# Substitutions in a minibinder against a bacterial acyl-CoA dehydrogenase/oxidase C-terminal domain-containing protein

Target sequence: MFFDNVAVAVDRLVGGEGNGLRVAFDGMNPERVVIAAICNGISRYALDKAVAYARERHVWNVPIGSHQGVAHPLAEAKIALEAARLMTRHAAAAYDSRADAGEASNMAKFLAADPAIRCVDQAIEVHGGSGFTREVALANMYEFVRLFKTVPITREMIVNHIARHSLGLPRSY

Starting binder sequence: DDEEEILSLFSSEKHKILKEAIKEFLSIKKFVKNKEELKKFFKQFLQVLSSFNGDDDFDEIIIKF

Computed backbone of the complex, before any changes:
């Protein structure tokens, strides 16, 4: 119920009904660049919280951040976040000036959504049981960022568009 | 200056998610000449994020952004 209201609000912002489909296929549009920036900000927040906790929390007198099972997923999330930030900057730079700016904005949204989910998921995992009670904002953000994988355009729609219009491949089934 | 002043409005810990989203937007805004359309949509999504995060007391500050 709570998440249904968020999904409806996001859908209306990106054009809902027929406008949502038009936005998805009209090339460069501001919503995808903005969504990417928001996702990148959520990722930075979640990553910072996870890293701080991993340094603070000790098990057997060792910070949990010294375990590769904790450190490696956080480092991979950082790598993905930085790639998304660079693509988002590229899409912004292309926003005003080029006919192919729509592909850049689609790629920025594609890249930014996955790290946001990964960073929030890892932050919750790193906190364990206390992550649920101490970091309720992270749990709420998990559902929020998952919506951007599906609304207004899906990862499948983005990659189908690239395959057809950038790579020249036949229409997919 | 203006960016630093805007960010100073978000000083509490409960505002950190919004602050990070604003920082990311400001970092890309300098590459866009026609900023007004992007800023309009950013404010709309920021309001949704604020409401979802339970930070409804932000709404006046976000409107000023």
């Amino acid at each position: 119920m709570f998440f249904d209201n968020v999904a409806v609000a996001v859908d209306r912002l990106v054009g809902g009904e027929g406008n949502g489909l038009r936005v998805a296929f009209d090339g460069m549009n501001p919503e995808r660049v903005v969504i990417a920036a928001i996702c990148n900000g959520i990722s930075r927040y979640a990553l910072d919280k996870a890293v701080a906790y991993a340094r603070e929390r000790h098990v057997w007198n060792v910070p949990i951040g010294s375990h590769q099972g904790v450190a490696h997923p956080l480092a991979e999330a950082k790598i993905a976040l930085e790639a998304a930030r660079l693509m988002t900057r590229h899409a912004a730079a292309a926003y005003d000036s080029r006919a192919d700016a729509g592909e850049a904005s689609n790629m920025a949204k594609f890249l930014a959504a996955d790290p946001a989910i990964r960073c929030v998921d890892q932050a919750i995992e790193v906190h364990g049981g206390s992550g649920f009670t101490r970091e309720v904002a992270l749990a709420n953000m998990y559902e929020f960022v998952r919506l951007f994988k599906t609304v207004p355009i899906t990862r499948e729609m983005i990659v189908n568009h690239i395959a057809r219009h950038s790579l020249g491949l036949p229409r997919s089934y | 200056d203006d960016e630093e002043e805007i960010l100073s409005l978000f000083s509490s810990e409960k505002h950190k998610i919004l602050k990070e989203a604003i920082k990311e937007f400001l970092s890309i805004k300098k590459f866009v000449k026609n900023k007004e359309e992007l800023k309009k949509f950013f404010k709309q999504f920021l309001q949704v994020l604020s409401s979802f995060n339970g930070d409804d007391d932000f709404d006046e500050i976000i409107i000023k952004f």

All structures and outcomes here were computed rather than measured, and real binding may differ.

## Helix 3 and accompanying substitutions

The first variant changed binder phenylalanine 52 to histidine, replacing a ring that lay against target Phe2, Phe3, Val6, Asn140, Met141 and Phe144. The substitution was predicted to be neutral, and the starting design remained the parent. His52 touched only target Val6, suggesting that the phenylalanine's extensive contacts contributed little.

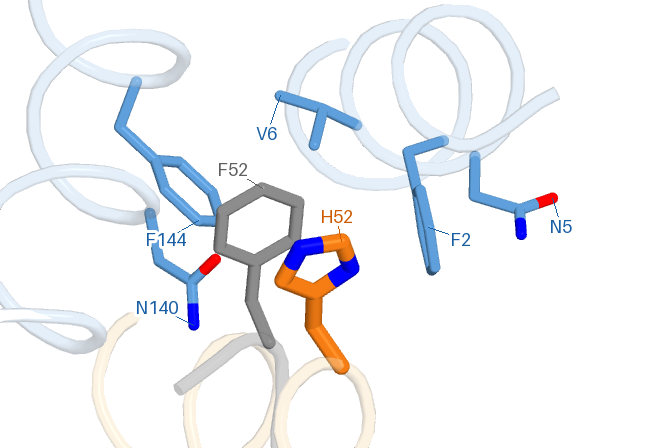
Phenylalanine 52 to histidine near target Phe2, Val6 and Phe144, with the old binder superposed on the new pose (old side chain gray, new orange, target blue). Here and below, any dashes link polar atoms that lie close in one sampled model; the text goes by what most predictions agree on, which may be fewer bonds.

Next, binder glutamate 13 to glutamine was paired with phenylalanine 42 to tyrosine. Glu13 had formed a salt bridge with target Lys49, and Phe42 had rested on target Val34 and Ile38. This variant was expected to be a much weaker binder. The salt bridge disappeared, while Tyr42 kept the same neighbors. A hydroxyl may be costly among these nonpolar residues, but the substitutions were not separated.

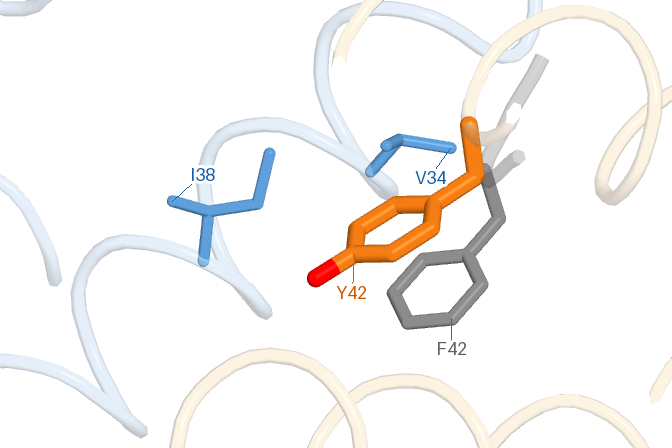
Phenylalanine 42 to tyrosine beside target Val34 and Ile38.

Binder leucine 49 to isoleucine altered a contact with target Met141 and Phe144. The prediction was neutral. Ile49 reached both residues, so this patch apparently accepted either branching pattern.

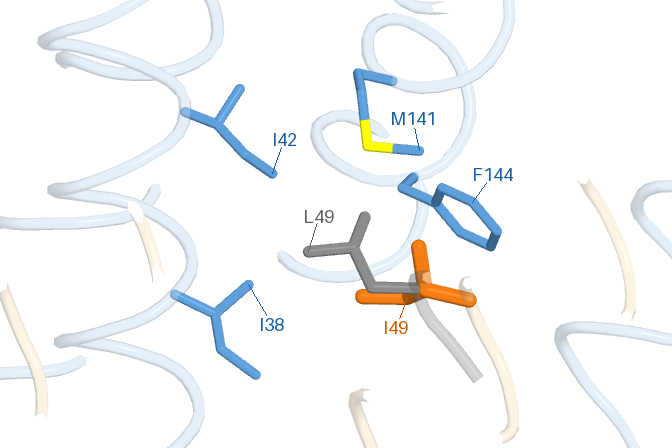
Leucine 49 to isoleucine near target Met141 and Phe144.

Binder leucine 38 to threonine replaced a side chain nestled against target Pro30, Val33 and Tyr95. It was predicted to be strongly deleterious, and no reliable binding arrangement emerged. Threonine is polar and branches near the backbone, which may suit neither the nonpolar surface nor the binder's helix.

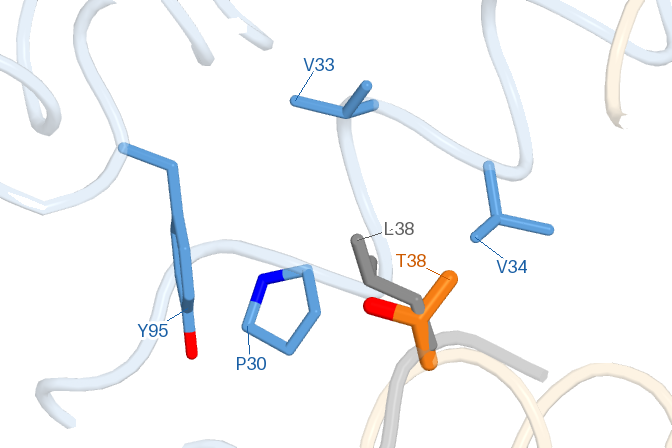
Leucine 38 to threonine near target Pro30, Val33 and Tyr95.

## Helix 2 and neighboring positions

One variant combined binder glutamate 20 to aspartate, phenylalanine 31 to alanine and phenylalanine 42 to leucine. Glu20 had touched target Gly41 and Tyr45 and paired with Arg44, close to the like-charged Asp48. Phe31 had covered target Arg89, Ala92 and Ala93, and Phe42 target Val34 and Ile38. A weaker binder was expected. Asp20 kept the salt bridge, but Ala31 and Leu42 only grazed the target, making lost aromatic packing a plausible cause.

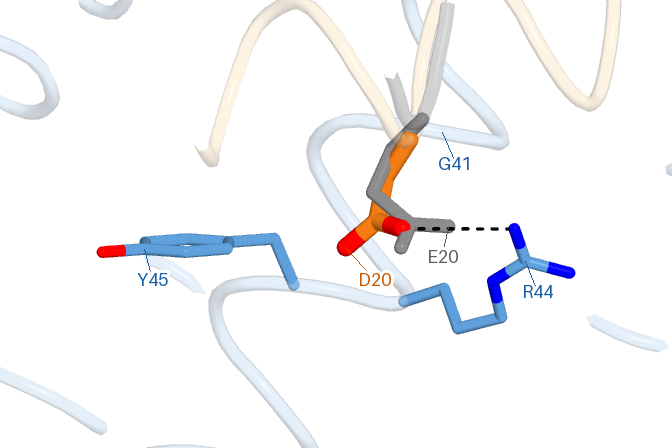
Glutamate 20 to aspartate beside target Gly41, Arg44 and Tyr45.

Binder glutamate 13 to aspartate shortened the partner of target Lys49. This was predicted to be neutral, although Asp13 made no lasting target contact. The salt bridge thus seemed dispensable, shifting suspicion for the earlier double variant toward Tyr42.

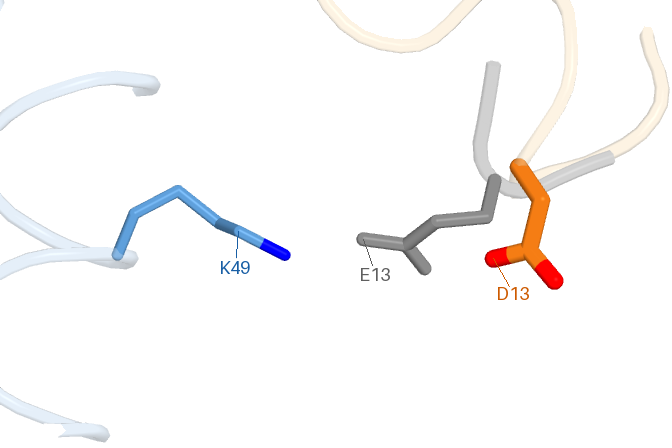
Glutamate 13 to aspartate near target Lys49.

Binder glutamate 20 to asparagine came with valine 32 to phenylalanine. The former had paired with target Arg44, and the latter, in a loop, had touched target Ala92 and Tyr95. The combination was predicted to be severely deleterious and could not be placed confidently on the target. A bulky ring may have crowded the loop, though a contribution from Asn20 could not be excluded.

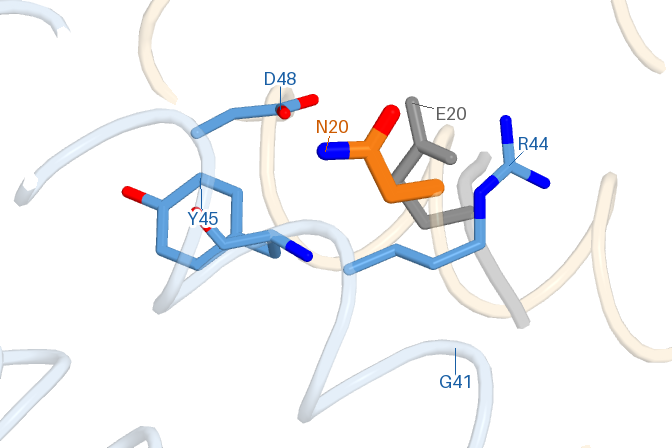
Glutamate 20 to asparagine near target Arg44, Tyr45 and Asp48, with the variant superposed on the earlier design's pose.

Binder alanine 21 to methionine lengthened a residue that had only brushed target Ala37, Ile38 and Gly41. The variant was expected to be a stronger binder and became the parent. Met21 settled against target Ile38, Gly41 and Ile42, and binder Asn53 gained a hydrogen bond to target Asn140. The flexible nonpolar chain probably filled space left open beside the target's glycine.

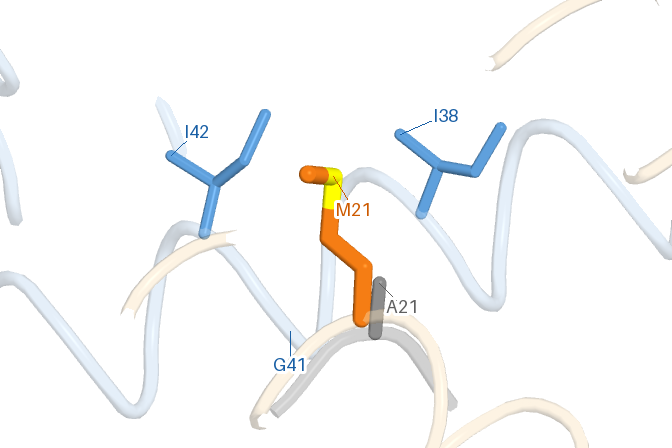
Alanine 21 to methionine beside target Ile38, Gly41 and Ile42.

Binder lysine 23 to aspartate reversed a positive charge near target Arg44. The effect was predicted to be neutral, so Lys23 stayed. Asp23 scarcely reached the arginine, and charge here appeared to matter little.

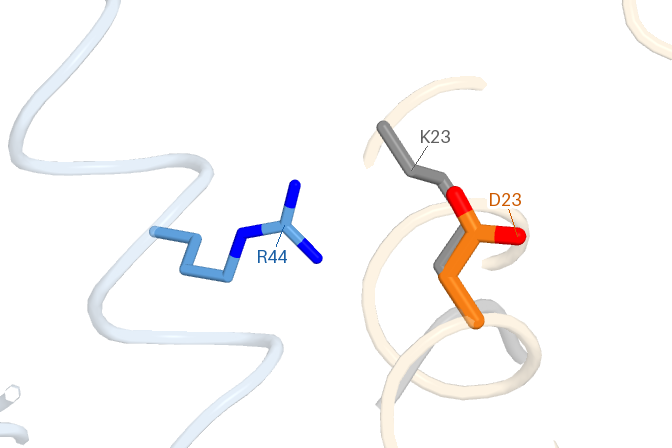
Lysine 23 to aspartate near target Arg44.

Binder glutamate 24 to tyrosine replaced a residue that fitted among target Ala37, Asn40 and Gly41 and formed salt bridges with Arg44 and Arg85. A far weaker binder was expected, with no dependable pose. The ring could not supply the negative charge and may also have been too large.

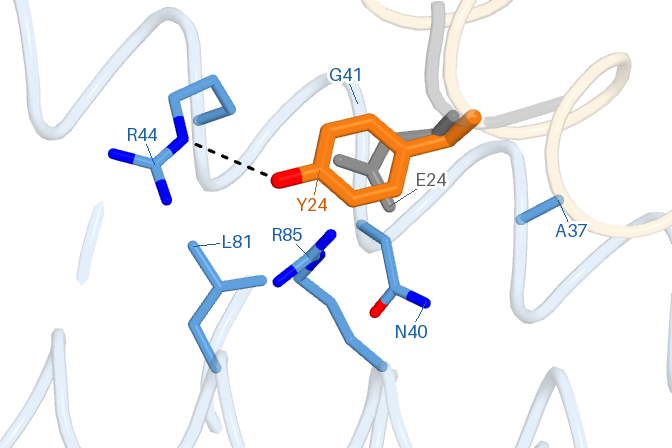
Glutamate 24 to tyrosine among target Asn40, Gly41, Arg44 and Arg85.

Binder lysine 16 to methionine changed a side chain lying on target Tyr45. It was predicted to be neutral. Met16 preserved that contact, which presumably relied on chain length more than charge.

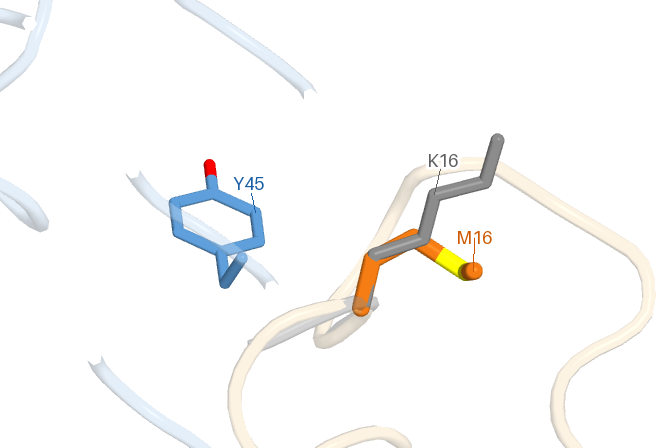
Lysine 16 to methionine beside target Tyr45.

## Across both interface helices

Binder glutamate 20 to glutamine, leucine 38 to alanine and leucine 49 to glutamine were introduced together. The old residues had engaged target Arg44, Pro30 and Tyr95, and Met141 and Phe144, respectively. The set was predicted to be strongly deleterious. Gln20 lost the salt bridge, Ala38 made only glancing contact, and binder Lys33 lost its backbone hydrogen bond to target Asp96. Gln49 placed a polar amide against the same nonpolar residues, a possible but unisolated penalty.

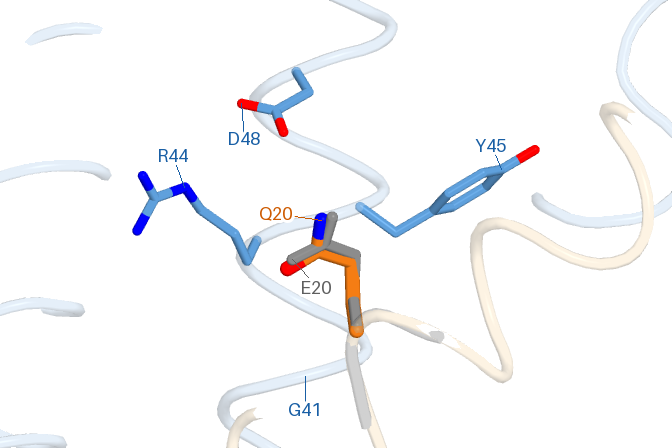
Glutamate 20 to glutamine near target Gly41, Arg44 and Tyr45.

Binder phenylalanine 52 to lysine removed a ring that, in this parent, touched target Phe144. The variant was expected to bind about as well and was not retained. Lys52 lay against target Val6 instead, again suggesting that no aromatic was needed here.

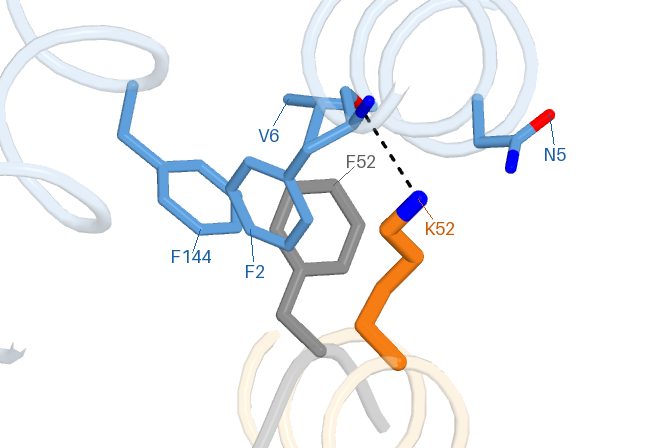
Phenylalanine 52 to lysine near target Val6 and Phe144.

Binder glutamate 20 to leucine replaced the acid situated between target Arg44 and Asp48. The predicted effect was neutral. Leu20 lay against target Gly41, Arg44 and Tyr45. Packing and relief of repulsion from Asp48 may have offset the lost salt bridge, so charge loss alone was unlikely to explain the asparagine and glutamine variants.

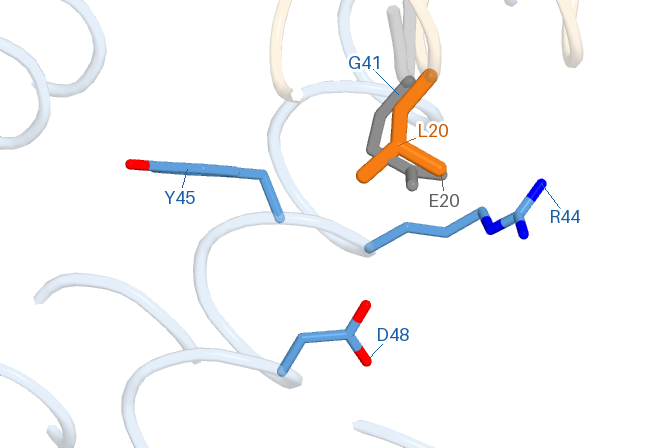
Glutamate 20 to leucine near target Arg44, Tyr45 and Asp48.

Binder lysine 16 to glutamate was combined with leucine 38 to alanine, altering contacts with target Tyr45 and with target Pro30 and Tyr95, respectively. Together they were predicted to be neutral, and the parent was unchanged. Glu16 kept Tyr45 and took over the bridge to target Lys49 from binder Glu13, while Ala38 merely skimmed target Val34. Unless Glu16 compensated, lost bulk at position 38 was tolerable. This pointed to threonine's polarity or branching, and to Gln49, in the earlier results.

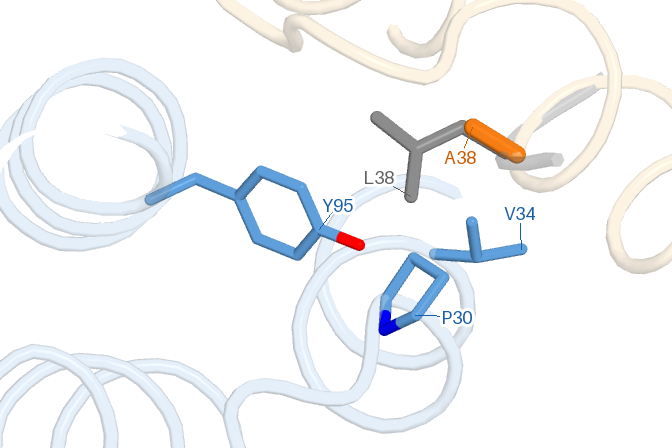
Leucine 38 to alanine near target Pro30, Val34 and Tyr95.

Binder phenylalanine 10 to tyrosine accompanied phenylalanine 41 to isoleucine. Phe10 had no persistent target contact, whereas Phe41 had rested on target Pro30 and Glu31. The pair was predicted to be beneficial, and both were carried forward. Ile41 kept those contacts and added target Val34, perhaps fitting more snugly. Tyr10 stayed off the interface, but an effect through the binder's fold remained possible.

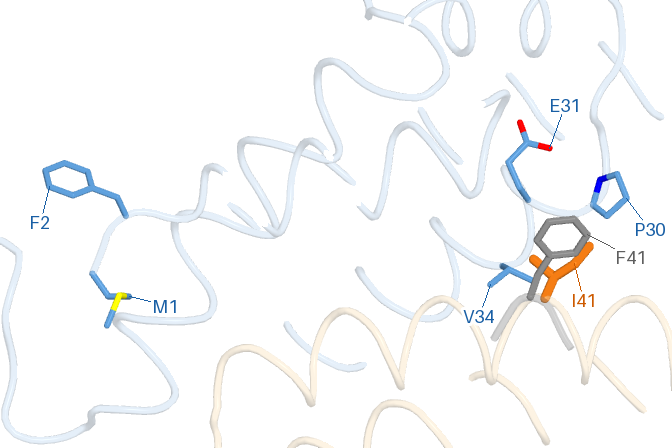
Phenylalanine 41 to isoleucine beside target Pro30, Glu31 and Val34.

Another variant joined binder glutamate 20 to aspartate, leucine 49 to isoleucine and phenylalanine 52 to lysine. In the parent, Glu20 paired with target Arg44, Leu49 touched target Phe144, and Phe52 touched target Asn5 and Val6. It was expected to be a stronger binder and became the new parent. Asp20 retained the salt bridge, Ile49 and Lys52 both met target Phe144, and binder Lys16 gained a bridge to target Asp48. That pairing may have helped, but no single substitution could be credited. Ile49 and Lys52 had each been neutral in earlier parents.

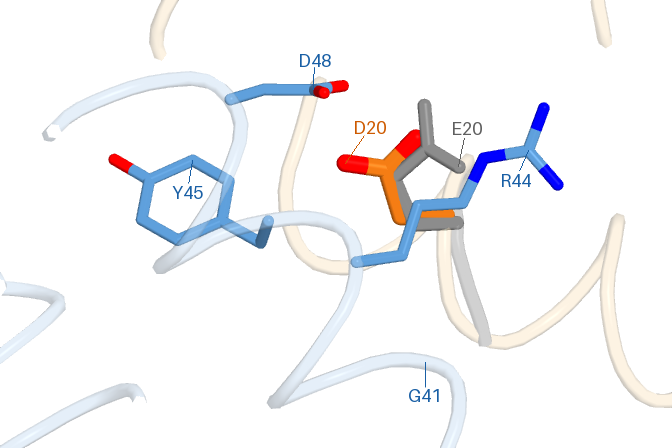
Glutamate 20 to aspartate near target Arg44, Tyr45 and Asp48.

Binder leucine 9 to glutamate was paired with glutamate 13 to isoleucine. Leu9 had no stable target contact, and Glu13 bridged to target Lys49. The variant was predicted to be deleterious. Neither new residue held on to the target, and binder Ile17 lost target Ile42. Because the bridge had been dispensable before, the contacts did not clearly explain this result.

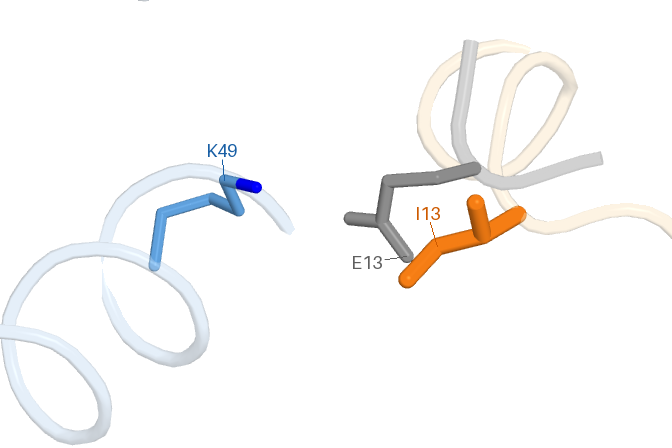
Glutamate 13 to isoleucine near target Lys49.

## The interface as a whole

The best design carried Tyr10, Asp20, Met21, Ile41, Ile49 and Lys52. It had a confidently modelled interface and was expected to be a much stronger binder than the starting design.

Final binder sequence: DDEEEILSLYSSEKHKILKDMIKEFLSIKKFVKNKEELKKIFKQFLQVISSKNGDDDFDEIIIKF

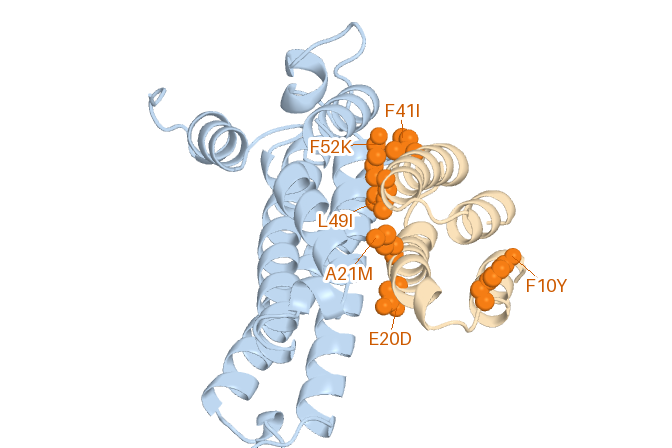
The final complex, with the target pale blue, the binder pale orange and side chains differing from the start as orange spheres.

The predictions favored a nonpolar core, with binder Met21 reaching target Gly41 and Ile42, Phe42 on target Val34 and Ile38, and leucine or isoleucine at position 49 against target Phe144. Ile41 suited target Pro30 and Val34, although it was tested only alongside Tyr10. Binder Phe45, never varied, covered the adjoining nonpolar surface. Among charged residues, binder Glu24 between target Arg44 and Arg85 appeared most important, while positions 16, 20, 23 and 52 tolerated changes in charge.

The predictions argued against tyrosine at binder position 24 and threonine at 38. Less certainly, since the evidence came from combined substitutions, they disfavored shrinking Phe31 or Phe42, enlarging Val32, adding polar groups at 42 or 49, and pairing Glu9 with Ile13.